# Fitting a minibinder to the strands and loops of a BON domain protein

A surface that mixes exposed valines with acidic side chains and polar loops poses a chemical problem: a binder must cover the greasy patches while compensating any polar groups it takes away from water. Such was the site on this target, a BON domain-containing protein from an Anaerolineae bacterium. All structures and binding outcomes described here were computed, not measured.

Target sequence: MERIKNDIRQAVLDQLAADERVNAENIEVIVNDGTVTLRGTAPSYRSKWAAAEAARRVWGVYSVENQIDVRLPAPTDDERIATDIRDALMRDADLDSRHINVDVQGGQVTLRGTVSSGWAKSRAEDDARWTRGVVSVTNELVVVPSTSASDRQLAVQIEQALRRDAAVNAERIDVTVDDAHVTLSGIVRNWAERNAALEDALHVPGVVDVRDSLSISYAEAAGPTRALPSRGRRSL

Starting minibinder: SSDYSPPTEEQRKLLREFSDLLIEKKYDEALEIAKKLIKKSRTKRLIRTLKQLIFGGPEDLNKEMRKYFEENVPEDILR

Computed backbone of the complex, before any changes:
């Protein structure tokens, strides 16, 4: 238990130090029951986000609680931030920005309005995330899809997209669709496979949202007779 | 099924207009658009989308809008 927690903690620290996108100071890493908590400061929302993504890549991590504080190196210019976000949205070929409202208060961004797909909603958040001066992003965009297959047809298209992705073992993933809202459940081997599966589903035209009910299984790497990772414990 | 069919182009245009009016805090005009949408077609998907636009965000961020629609929506419109 303690050795595995310390190994995960050190692996997270090493991953943070190696990731050039993570520009954060005095990061405290706390590991409990496969949950990693990150505390410290970062100069941007991008750096805060990158820290959590780096932690998720570490073997044995099931979830990340990102408690990093964003402390901007200069006072915010909310009008410049809003203008930069609006410009990024207009340049993004994957979305129609005409019905997206951008509100910025103290570097805290709220996106409101409508988009035509779950992918466009995700792209809009990403465009805000990468903008200099952003402290946080609240995405209130509502998906109003222009066309969609039935839920049955969406499930088939999602399953086909998963099968075409070499990074994903589609046979271990179950797809459920209700009113164009997708749930992916089953087993993936790591966070990279989880992310690939979620994005494959979100890219299918007509999908409104994708819910992650996937479980990570690290089990086959543990060696003979060792207990598999589970909530509340880990063994050597 | 027809209850979960995607919105028509006309419905999509009205939904975008509805959302824009909510953002501008023109709630009386937004309510008239919602009535027009429901009068033309009352599907479960349309009602869900309208509810997401009004009630789907953080409660403290949208209190004025939520209060308006809670007080002014006829029972047969969104409930």
């Amino acid at each position: 238990m303690e050795r595995i927690k310390n190994d995960i903690r050190q692996a997270v620290l090493d991953q943070l130090a190696a990731d050039e996108r993570v520009n954060a100071e005095n990061i405290e890493v706390i590991v409990n029951d496969g949950t990693v908590t990150l505390r410290g400061t970062a100069p941007s929302y991008r750096s805060k986000w990158a820290a959590a993504e780096a932690a998720r890549r570490v073997w044995g991590v099931y979830s990340v609680e990102n408690q990093i504080d964003v402390r901007l190196p200069a006072p915010t210019d909310d009008e410049r931030i809003a203008t930069d976000i609006r410009d990024a949205l207009m340049r993004d070929a994957d979305l129609d920005s005409r019905h997206i409202n951008v509100d910025v208060q103290g570097g805290q961004v709220t996106l409101r309005g409508t988009v035509s797909s779950g992918w466009a909603k995700s792209r809009a958040e990403d465009d805000a995330r990468w903008t200099r001066g952003v402290v946080s992003v609240t995405n209130e965009l509502v998906v109003v899809p222009s066309t969609s297959a039935s839920d049955r047809q969406l499930a088939v298209q999602i399953e086909q997209a998963l099968r075409r992705d070499a990074a994903v073992n589609a046979e271990r993933i179950d797809v459920t669709v209700d009113d164009a809202h997708v749930t992916l459940s089953g087993i993936v081997r790591n966070w990279a496979e989880r992310n690939a599966a979620l994005e494959d589903a979100l890219h299918v035209p007509g999908v409104v949202d994708v819910r992650d009910s996937l479980s990570i299984s690290y089990a086959e790497a543990a060696g003979p007779t060792r207990a598999l990772p589970s909530r509340g414990r880990r063994s050597l | 099924s027809s209850d979960y069919s995607p919105p028509t182009e006309e419905q999509r245009k009205l939904l975008r207009e509805f959302s824009d009016l909510l953002i501008e805090k023109k709630y009386d005009e937004a309510l008239e658009i919602a009535k027009k949408l429901i009068k033309k077609s009352r599907t479960k998907r349309l009602i869900r989308t309208l509810k997401q636009l009004i009630f789907g965000g953080p409660e403290d961020l949208n209190k004025e809008m939520r209060k308006y629609f809670e007080e002014n929506v006829p029972e047969d419109i969104l409930r």

The binder had 79 residues, so every higher number below belongs to the target. In the starting model, binder helix 1 lay against target His99, Asn101, Arg112, Val144 and Ser146, while helix 3 met Val142, Asp179 and His181. The binder's N-terminal loop reached Thr147, Ser148 and Asp179, and its Pro58 and Asn62 met Glu140. Each variant was compared with the incumbent, the best design up to that point.

## Variant 1

The replacement p.Arg45Ser was predicted to be helpful, and this variant became the incumbent. In helix 3, Arg45 had formed a salt bridge with target Asp179, which serine only grazed. Elsewhere, binder Pro7 settled against Pro145, and Pro58 against Thr138. A smaller side chain may have let the binder sit better, outweighing the lost charge pair.

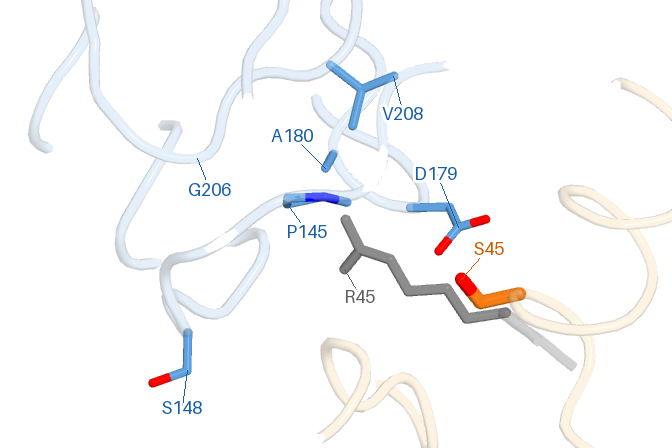
The p.Arg45Ser replacement, with the old side chain gray, the new one orange, and target residues including Pro145, Ser148 and Asp179 blue. The close-ups each come from a single predicted structure, whose polar contacts are dashed; a bond that most other predictions lack is treated as absent in the text.

## Variant 2

At the same position, p.Ser45Lys was expected to hurt, so serine stayed. Lysine restored a positive charge but, like serine, hardly engaged target Asp179, although binder Asn62 gained a hydrogen bond to Arg112. A long, flexible cation perhaps cost more to accommodate here than it returned.

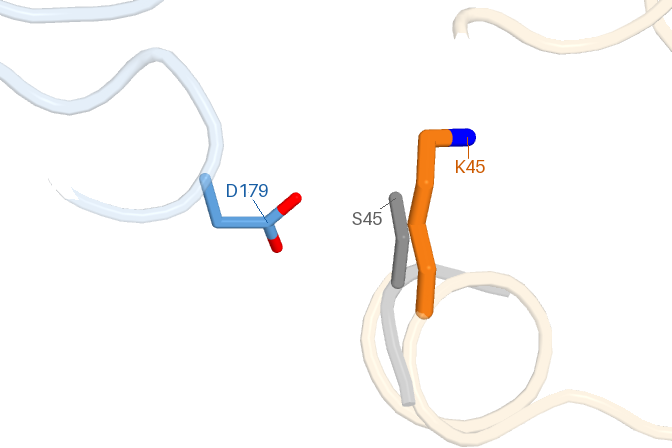
The p.Ser45Lys replacement beside target Asp179.

## Variant 3

Together, p.Pro6Ala and p.Leu53Gly were predicted to weaken binding greatly and were discarded. Loop residue Pro6 had rested on target Ser148, and Leu53 of helix 3 on Val142. The variant could not be placed reliably, leaving its contacts unknown. Glycine removes a hydrophobic side chain and tends to destabilize helices, while losing proline loosens a loop; either could have contributed.

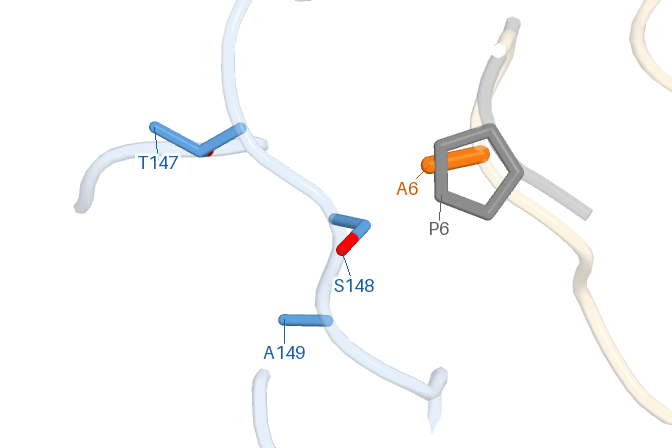
The p.Pro6Ala replacement with target Thr147, Ser148 and Ala149.

## Variant 4

The predicted effect of p.Arg48Asn with p.Gln52Trp was negative, and the incumbent stood. In helix 3, Arg48 had made a salt bridge to target Asp179 and a hydrogen bond to His181; the shorter, neutral asparagine merely brushed Asp179. Tryptophan kept glutamine's contact with Val142, while binder Pro7 left Pro145. Losing arginine's polar interactions was a plausible cost, though tryptophan may also have mattered.

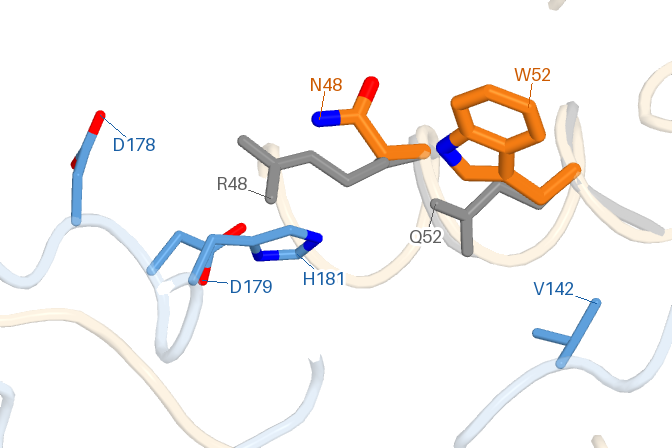
The p.Arg48Asn and p.Gln52Trp replacements with target Val142, Asp178, Asp179 and His181.

## Variant 5

Combining p.Arg12Ala and p.Arg16Lys in helix 1 was predicted to be harmless, but brought no gain and was not kept. Arg12 had lain against target Val144 and Ser146, whereas alanine only skimmed Val144 and Pro145. Lys16 preserved the contact with His99. Binder Asp20 also leaned against His99, and Pro58 left Thr138. Arg12 thus appeared dispensable in this setting.

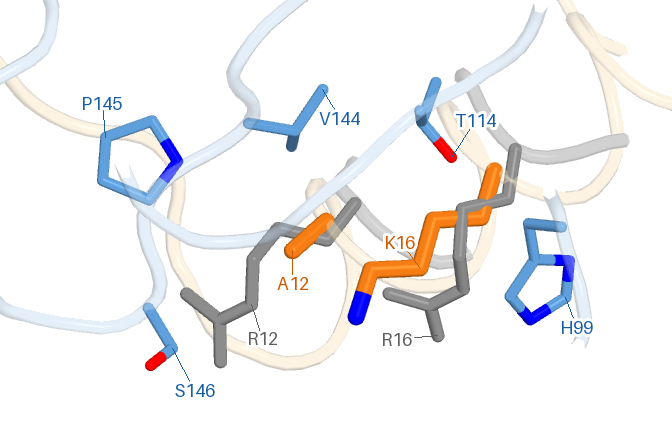
The p.Arg12Ala and p.Arg16Lys replacements near target His99, Val144, Pro145 and Ser146.

## Variant 6

The pair p.Pro7Met and p.Lys44Arg was expected to enhance affinity, and both were carried forward. Lys44 in helix 3 had lacked a steady partner, but arginine formed a salt bridge with target Asp178. In the loop, Met7 traded proline's contact with Pro145 for glancing approaches to Val144, Pro145 and Ser148.

Binder Arg12 gained hydrogen bonds to the backbone of Pro145 and Thr147, Tyr4 reached Ser150, and Pro58 left Thr138 and Glu140. Arginine's broad guanidinium group suits a carboxylate, but the benefit could equally have come from the altered loop.

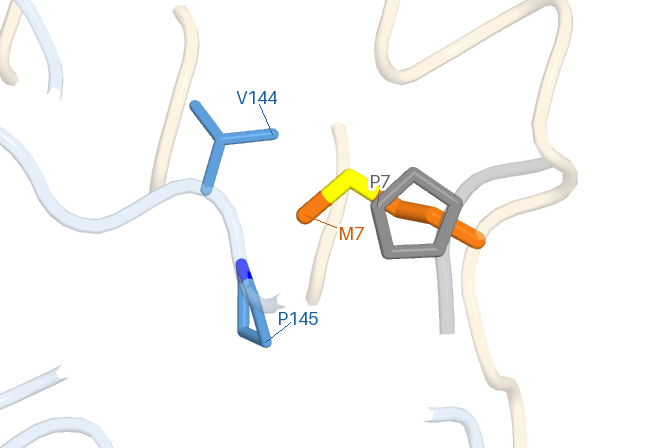
The p.Pro7Met replacement beside target Val144 and Pro145.

## Variant 7

At the N-terminus, p.Ser1Lys had a neutral predicted effect and was not retained. Serine had made only marginal contact with target Asp151 and Val177, and lysine found no lasting partner. Little seemed to be at stake at this tip of the chain.

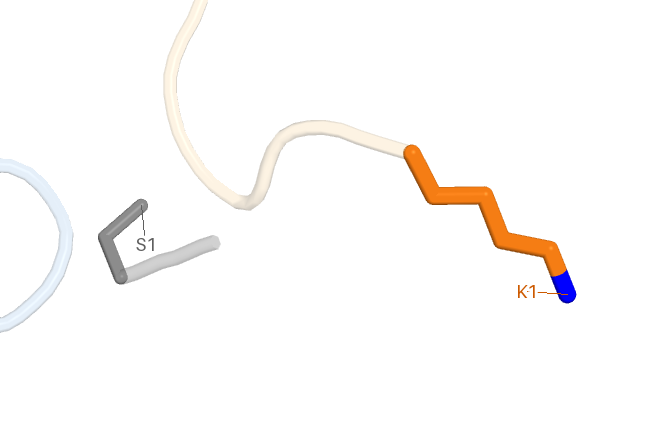
The p.Ser1Lys replacement, with the old binder laid onto the new pose and no target residue close enough to draw.

## Variant 8

Introducing p.Asp3Asn with p.Leu15Phe was predicted to be harmful, and neither was kept. Loop position 3 lost its faint contact with target Asp151, while Phe15 in helix 1 sat against Val144 as leucine had. Binder Tyr4 gained contact with Ser148 and Pro58 with Glu140, but Arg12 lost its hydrogen bond to Thr147, and Asp20 fitted less closely against His99. The bulkier ring may have nudged helix 1, although its effect was not isolated.

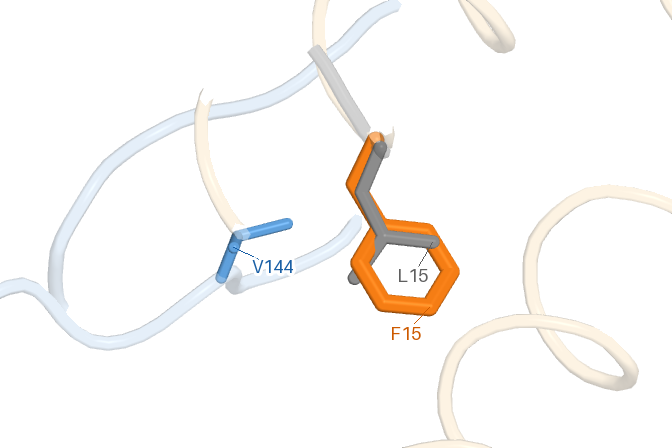
The p.Leu15Phe replacement beside target Val144.

## Variant 9

The replacements p.Arg12Glu and p.Ser45Lys were expected to reduce affinity sharply and were dropped. Arg12 had hydrogen-bonded to target Ser148 and the backbone of Pro145 and Thr147; glutamate kept only the contact with Val144. Lys45 met Pro145 and formed a salt bridge with Asp179, while binder Arg48 lost its close fit against that aspartate. A carboxylate cannot donate hydrogen bonds to backbone carbonyls and may have repelled them, adding to the predicted cost already seen for Lys45.

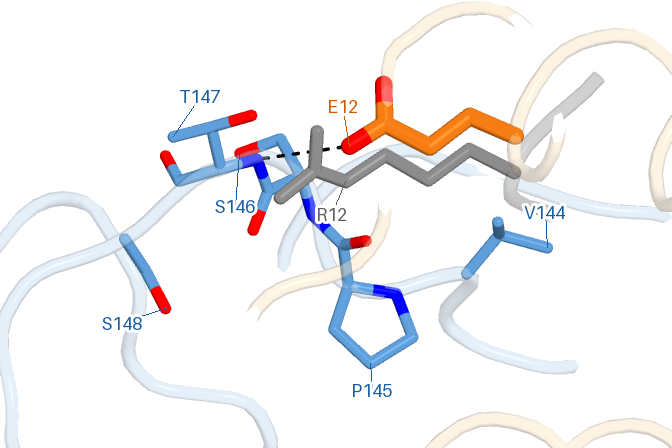
The p.Arg12Glu replacement along the target loop from Val144 to Ser148.

## Variant 10

Pairing p.Arg12Glu with p.Arg16Asn was predicted to weaken binding, leaving the incumbent in place. Glu12 retained contact with target Val144 and Ser146 but again lacked arginine's hydrogen bonds. Asn16 stayed against His99 and added a hydrogen bond to Thr114. Binder Pro58 regained Glu140, while Asp20 loosened against His99. Since alanine had been tolerated at position 12, negative charge was a reasonable suspect, though glutamate was never tried alone.

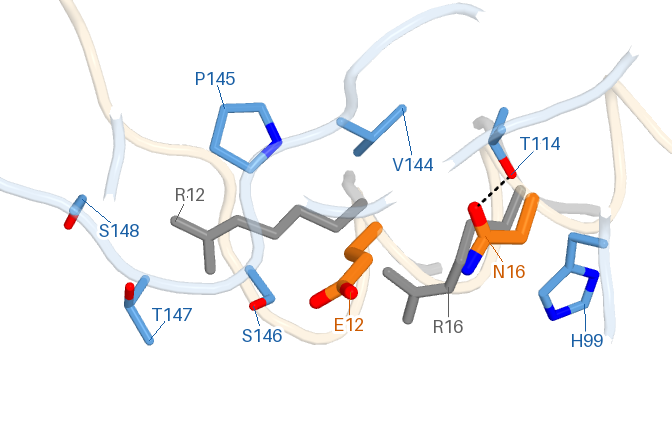
The p.Arg12Glu and p.Arg16Asn replacements with target His99, Thr114 and Val144 through Ser148.

## Variant 11

For p.Leu15Phe with p.Thr49Glu, the predicted effect was strongly negative, and both were rejected. Phe15 extended beyond target Val144 to Thr114 and Val142. In helix 3, Thr49 had skimmed Val142, Val143 and Val144, whereas glutamate pressed against Val142. Binder Arg12 lost its hydrogen bond to Thr147. Placing a charge against a hydrophobic side chain probably cost hydration, and the ring may have added crowding.

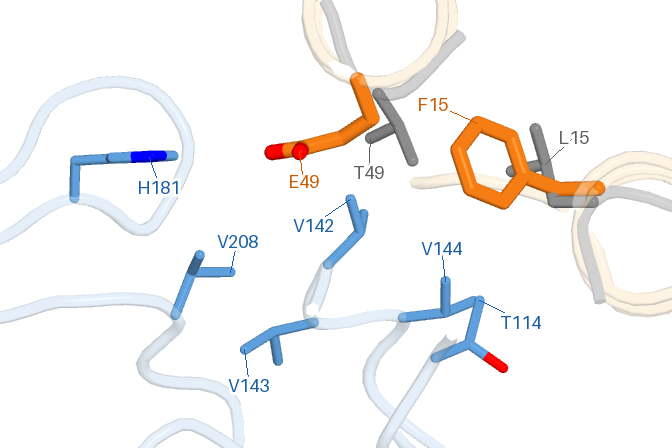
The p.Leu15Phe and p.Thr49Glu replacements near target Thr114, Val142, Val143 and Val144.

## Variant 12

In the N-terminal loop, p.Ser2Val was predicted to strengthen binding and gave the new incumbent. Neither side chain had a stable contact with the target. Binder Tyr4 lost Ser150, and Arg48 lost its interactions with His181. The contacts did not explain this result.

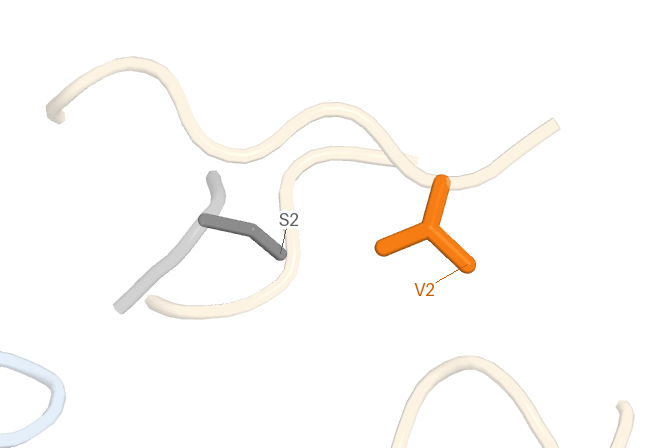
The p.Ser2Val replacement, with the old binder overlaid on the new pose and no target residue near enough to show.

## Variant 13

On its own, p.Gln52Trp was expected to hurt, so glutamine remained. Gln52 had rested against target Val142, which tryptophan scarcely reached, and binder Arg12 lost its hydrogen bond to Ser148. Tryptophan had kept the Val142 contact in variant 4, which also fared worse, suggesting that its rigid bulk was awkward here either way.

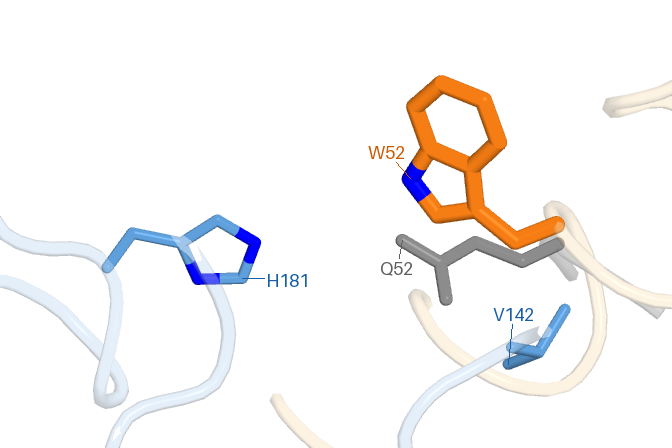
The p.Gln52Trp replacement with target Val142 and His181.

## Variant 14

The combination of p.Asp20Glu and p.Thr49Ser was predicted to be harmful and was set aside. In helix 1, Glu20 preserved aspartate's hydrogen bond to target His99 but not its snug fit. Ser49 still brushed Val142 and Val143 but no longer Val144, and binder Arg12 lost its bond to Thr147. An added methylene or a missing methyl may have been enough to disturb the fit.

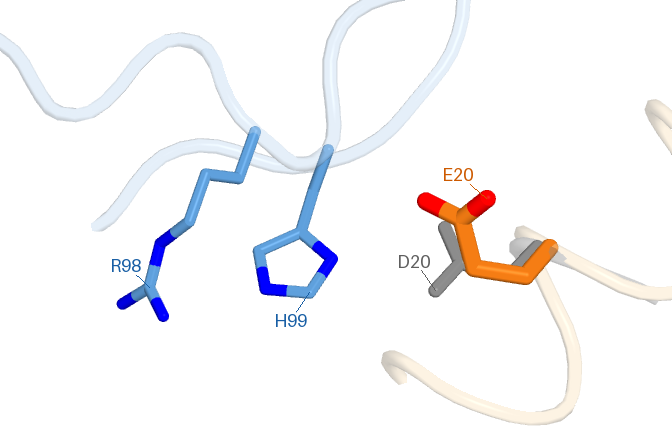
The p.Asp20Glu replacement beside target Arg98 and His99.

## Variant 15

Together, p.Pro6Tyr and p.Leu15Val were expected to reduce affinity, and the incumbent held. Tyr6 kept proline's contact with target Ser148, but the shorter Val15 only grazed Val144. Binder Ile23 gained contact with Arg112, Arg48 with His181, and Arg44 formed a salt bridge with Asp179, while Arg12 lost its bond to Thr147. Poorer coverage of Val144, or a more flexible loop, may have outweighed the gains.

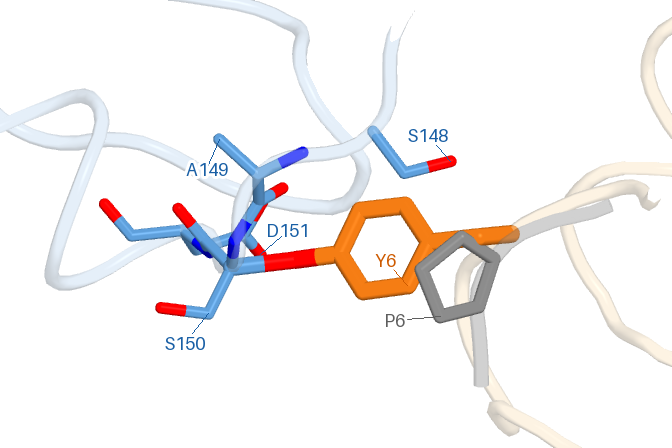
The p.Pro6Tyr replacement with target Ser148 through Asp151.

## Variant 16

In helix 3, p.Gly56Lys was predicted to be harmless but no improvement, so glycine stayed. Glycine had hardly met target Glu140; lysine lay against Glu140 and Val142 and hydrogen-bonded to the Glu140 backbone. It also approached target Lys121, where repulsion between like charges may have cancelled the benefit.

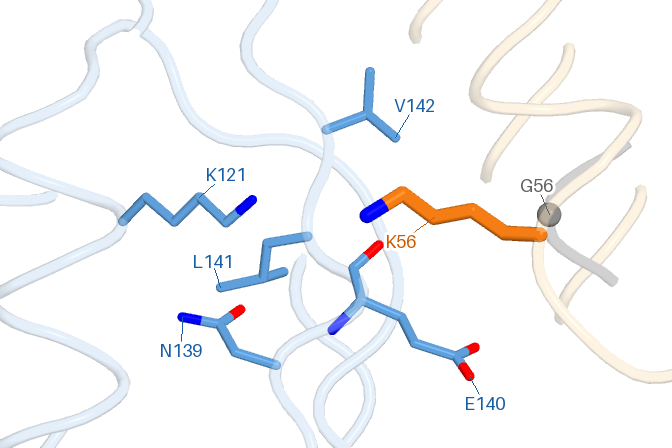
The p.Gly56Lys replacement near target Lys121, Glu140 and Val142.

## Variant 17

The replacement p.Arg48Tyr was predicted to weaken binding and was not adopted. Tyrosine exchanged arginine's salt bridge with target Asp179 for close contact and a hydrogen bond with His181. Binder Ser45 gained a hydrogen bond to Asp179, and Ile23 met Arg112. As with asparagine earlier, a neutral side chain seemed a poor substitute for the charge pair.

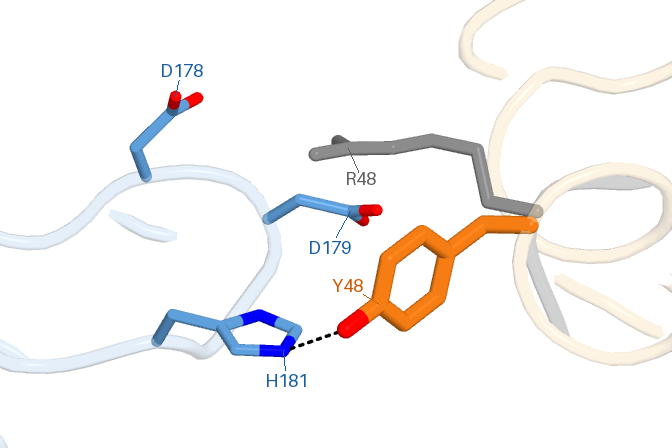
The p.Arg48Tyr replacement with target Asp178, Asp179 and His181.

## Variant 18

The predicted effect of p.Arg12Lys was neutral, and arginine was retained. Lysine reproduced the hydrogen bonds to target Ser148 and the backbone of Pro145 and Thr147. It stayed against Val144, with Pro145 replacing Ser146 as a neighbor, and binder Ser45 gained a hydrogen bond to Asp179. Either long, positively charged donor appeared to suit this loop.

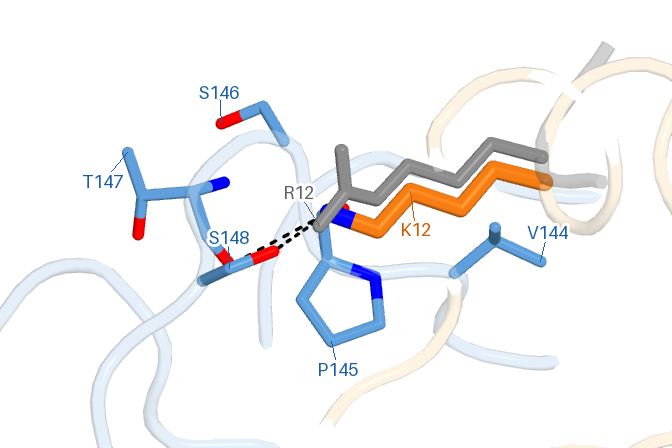
The p.Arg12Lys replacement along target Val144 through Ser148.

## The final design and what the target wants

The best design was variant 12, carrying p.Ser2Val, p.Pro7Met, p.Lys44Arg and p.Arg45Ser. Together these were predicted to strengthen binding greatly over the start, and the interface was modelled with confidence.

Final minibinder: SVDYSPMTEEQRKLLREFSDLLIEKKYDEALEIAKKLIKKSRTRSLIRTLKQLIFGGPEDLNKEMRKYFEENVPEDILR

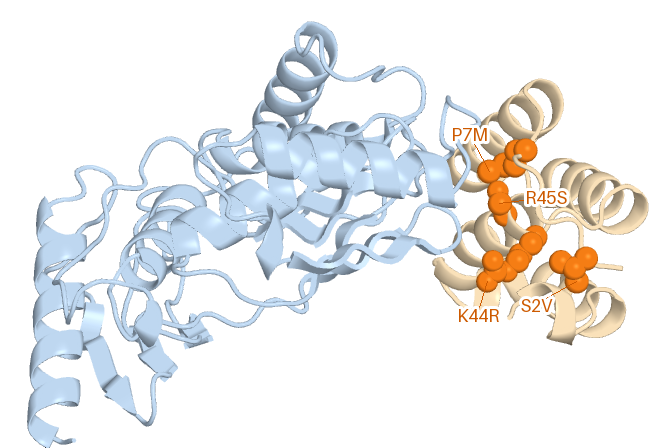
The final complex, with the target pale blue, the binder pale orange, and side chains that differ from the start as orange spheres.

The predictions favored covering the target's valines with medium-sized, uncharged side chains: binder Leu15 on Val144, and Gln52 and Leu53 on Val142. Around this center, they favored arginines at positions 44 and 48, paired with target Asp178 and Asp179, but a small serine at 45. Arginine or lysine at 12 supplied hydrogen bonds to the target loop, although alanine was tolerated in an earlier setting. Binder Pro6 on Ser148, Asp20 on His99 and Ile23 on Asn101 completed the interface. Val2 was favored for no evident reason, and the contribution of Met7 was never separated from that of Arg44.

Single replacements argued against long cations at 45, tyrosine at 48 and tryptophan at 52. With less certainty, because they came in pairs, the predictions also disfavored glutamate at 12 or 49, resizing Leu15 or Asp20, and giving up Pro6 or Leu53. Overall, they favored side chains whose size and charge matched the local surface, and additional contacts alone were no guarantee of a better design.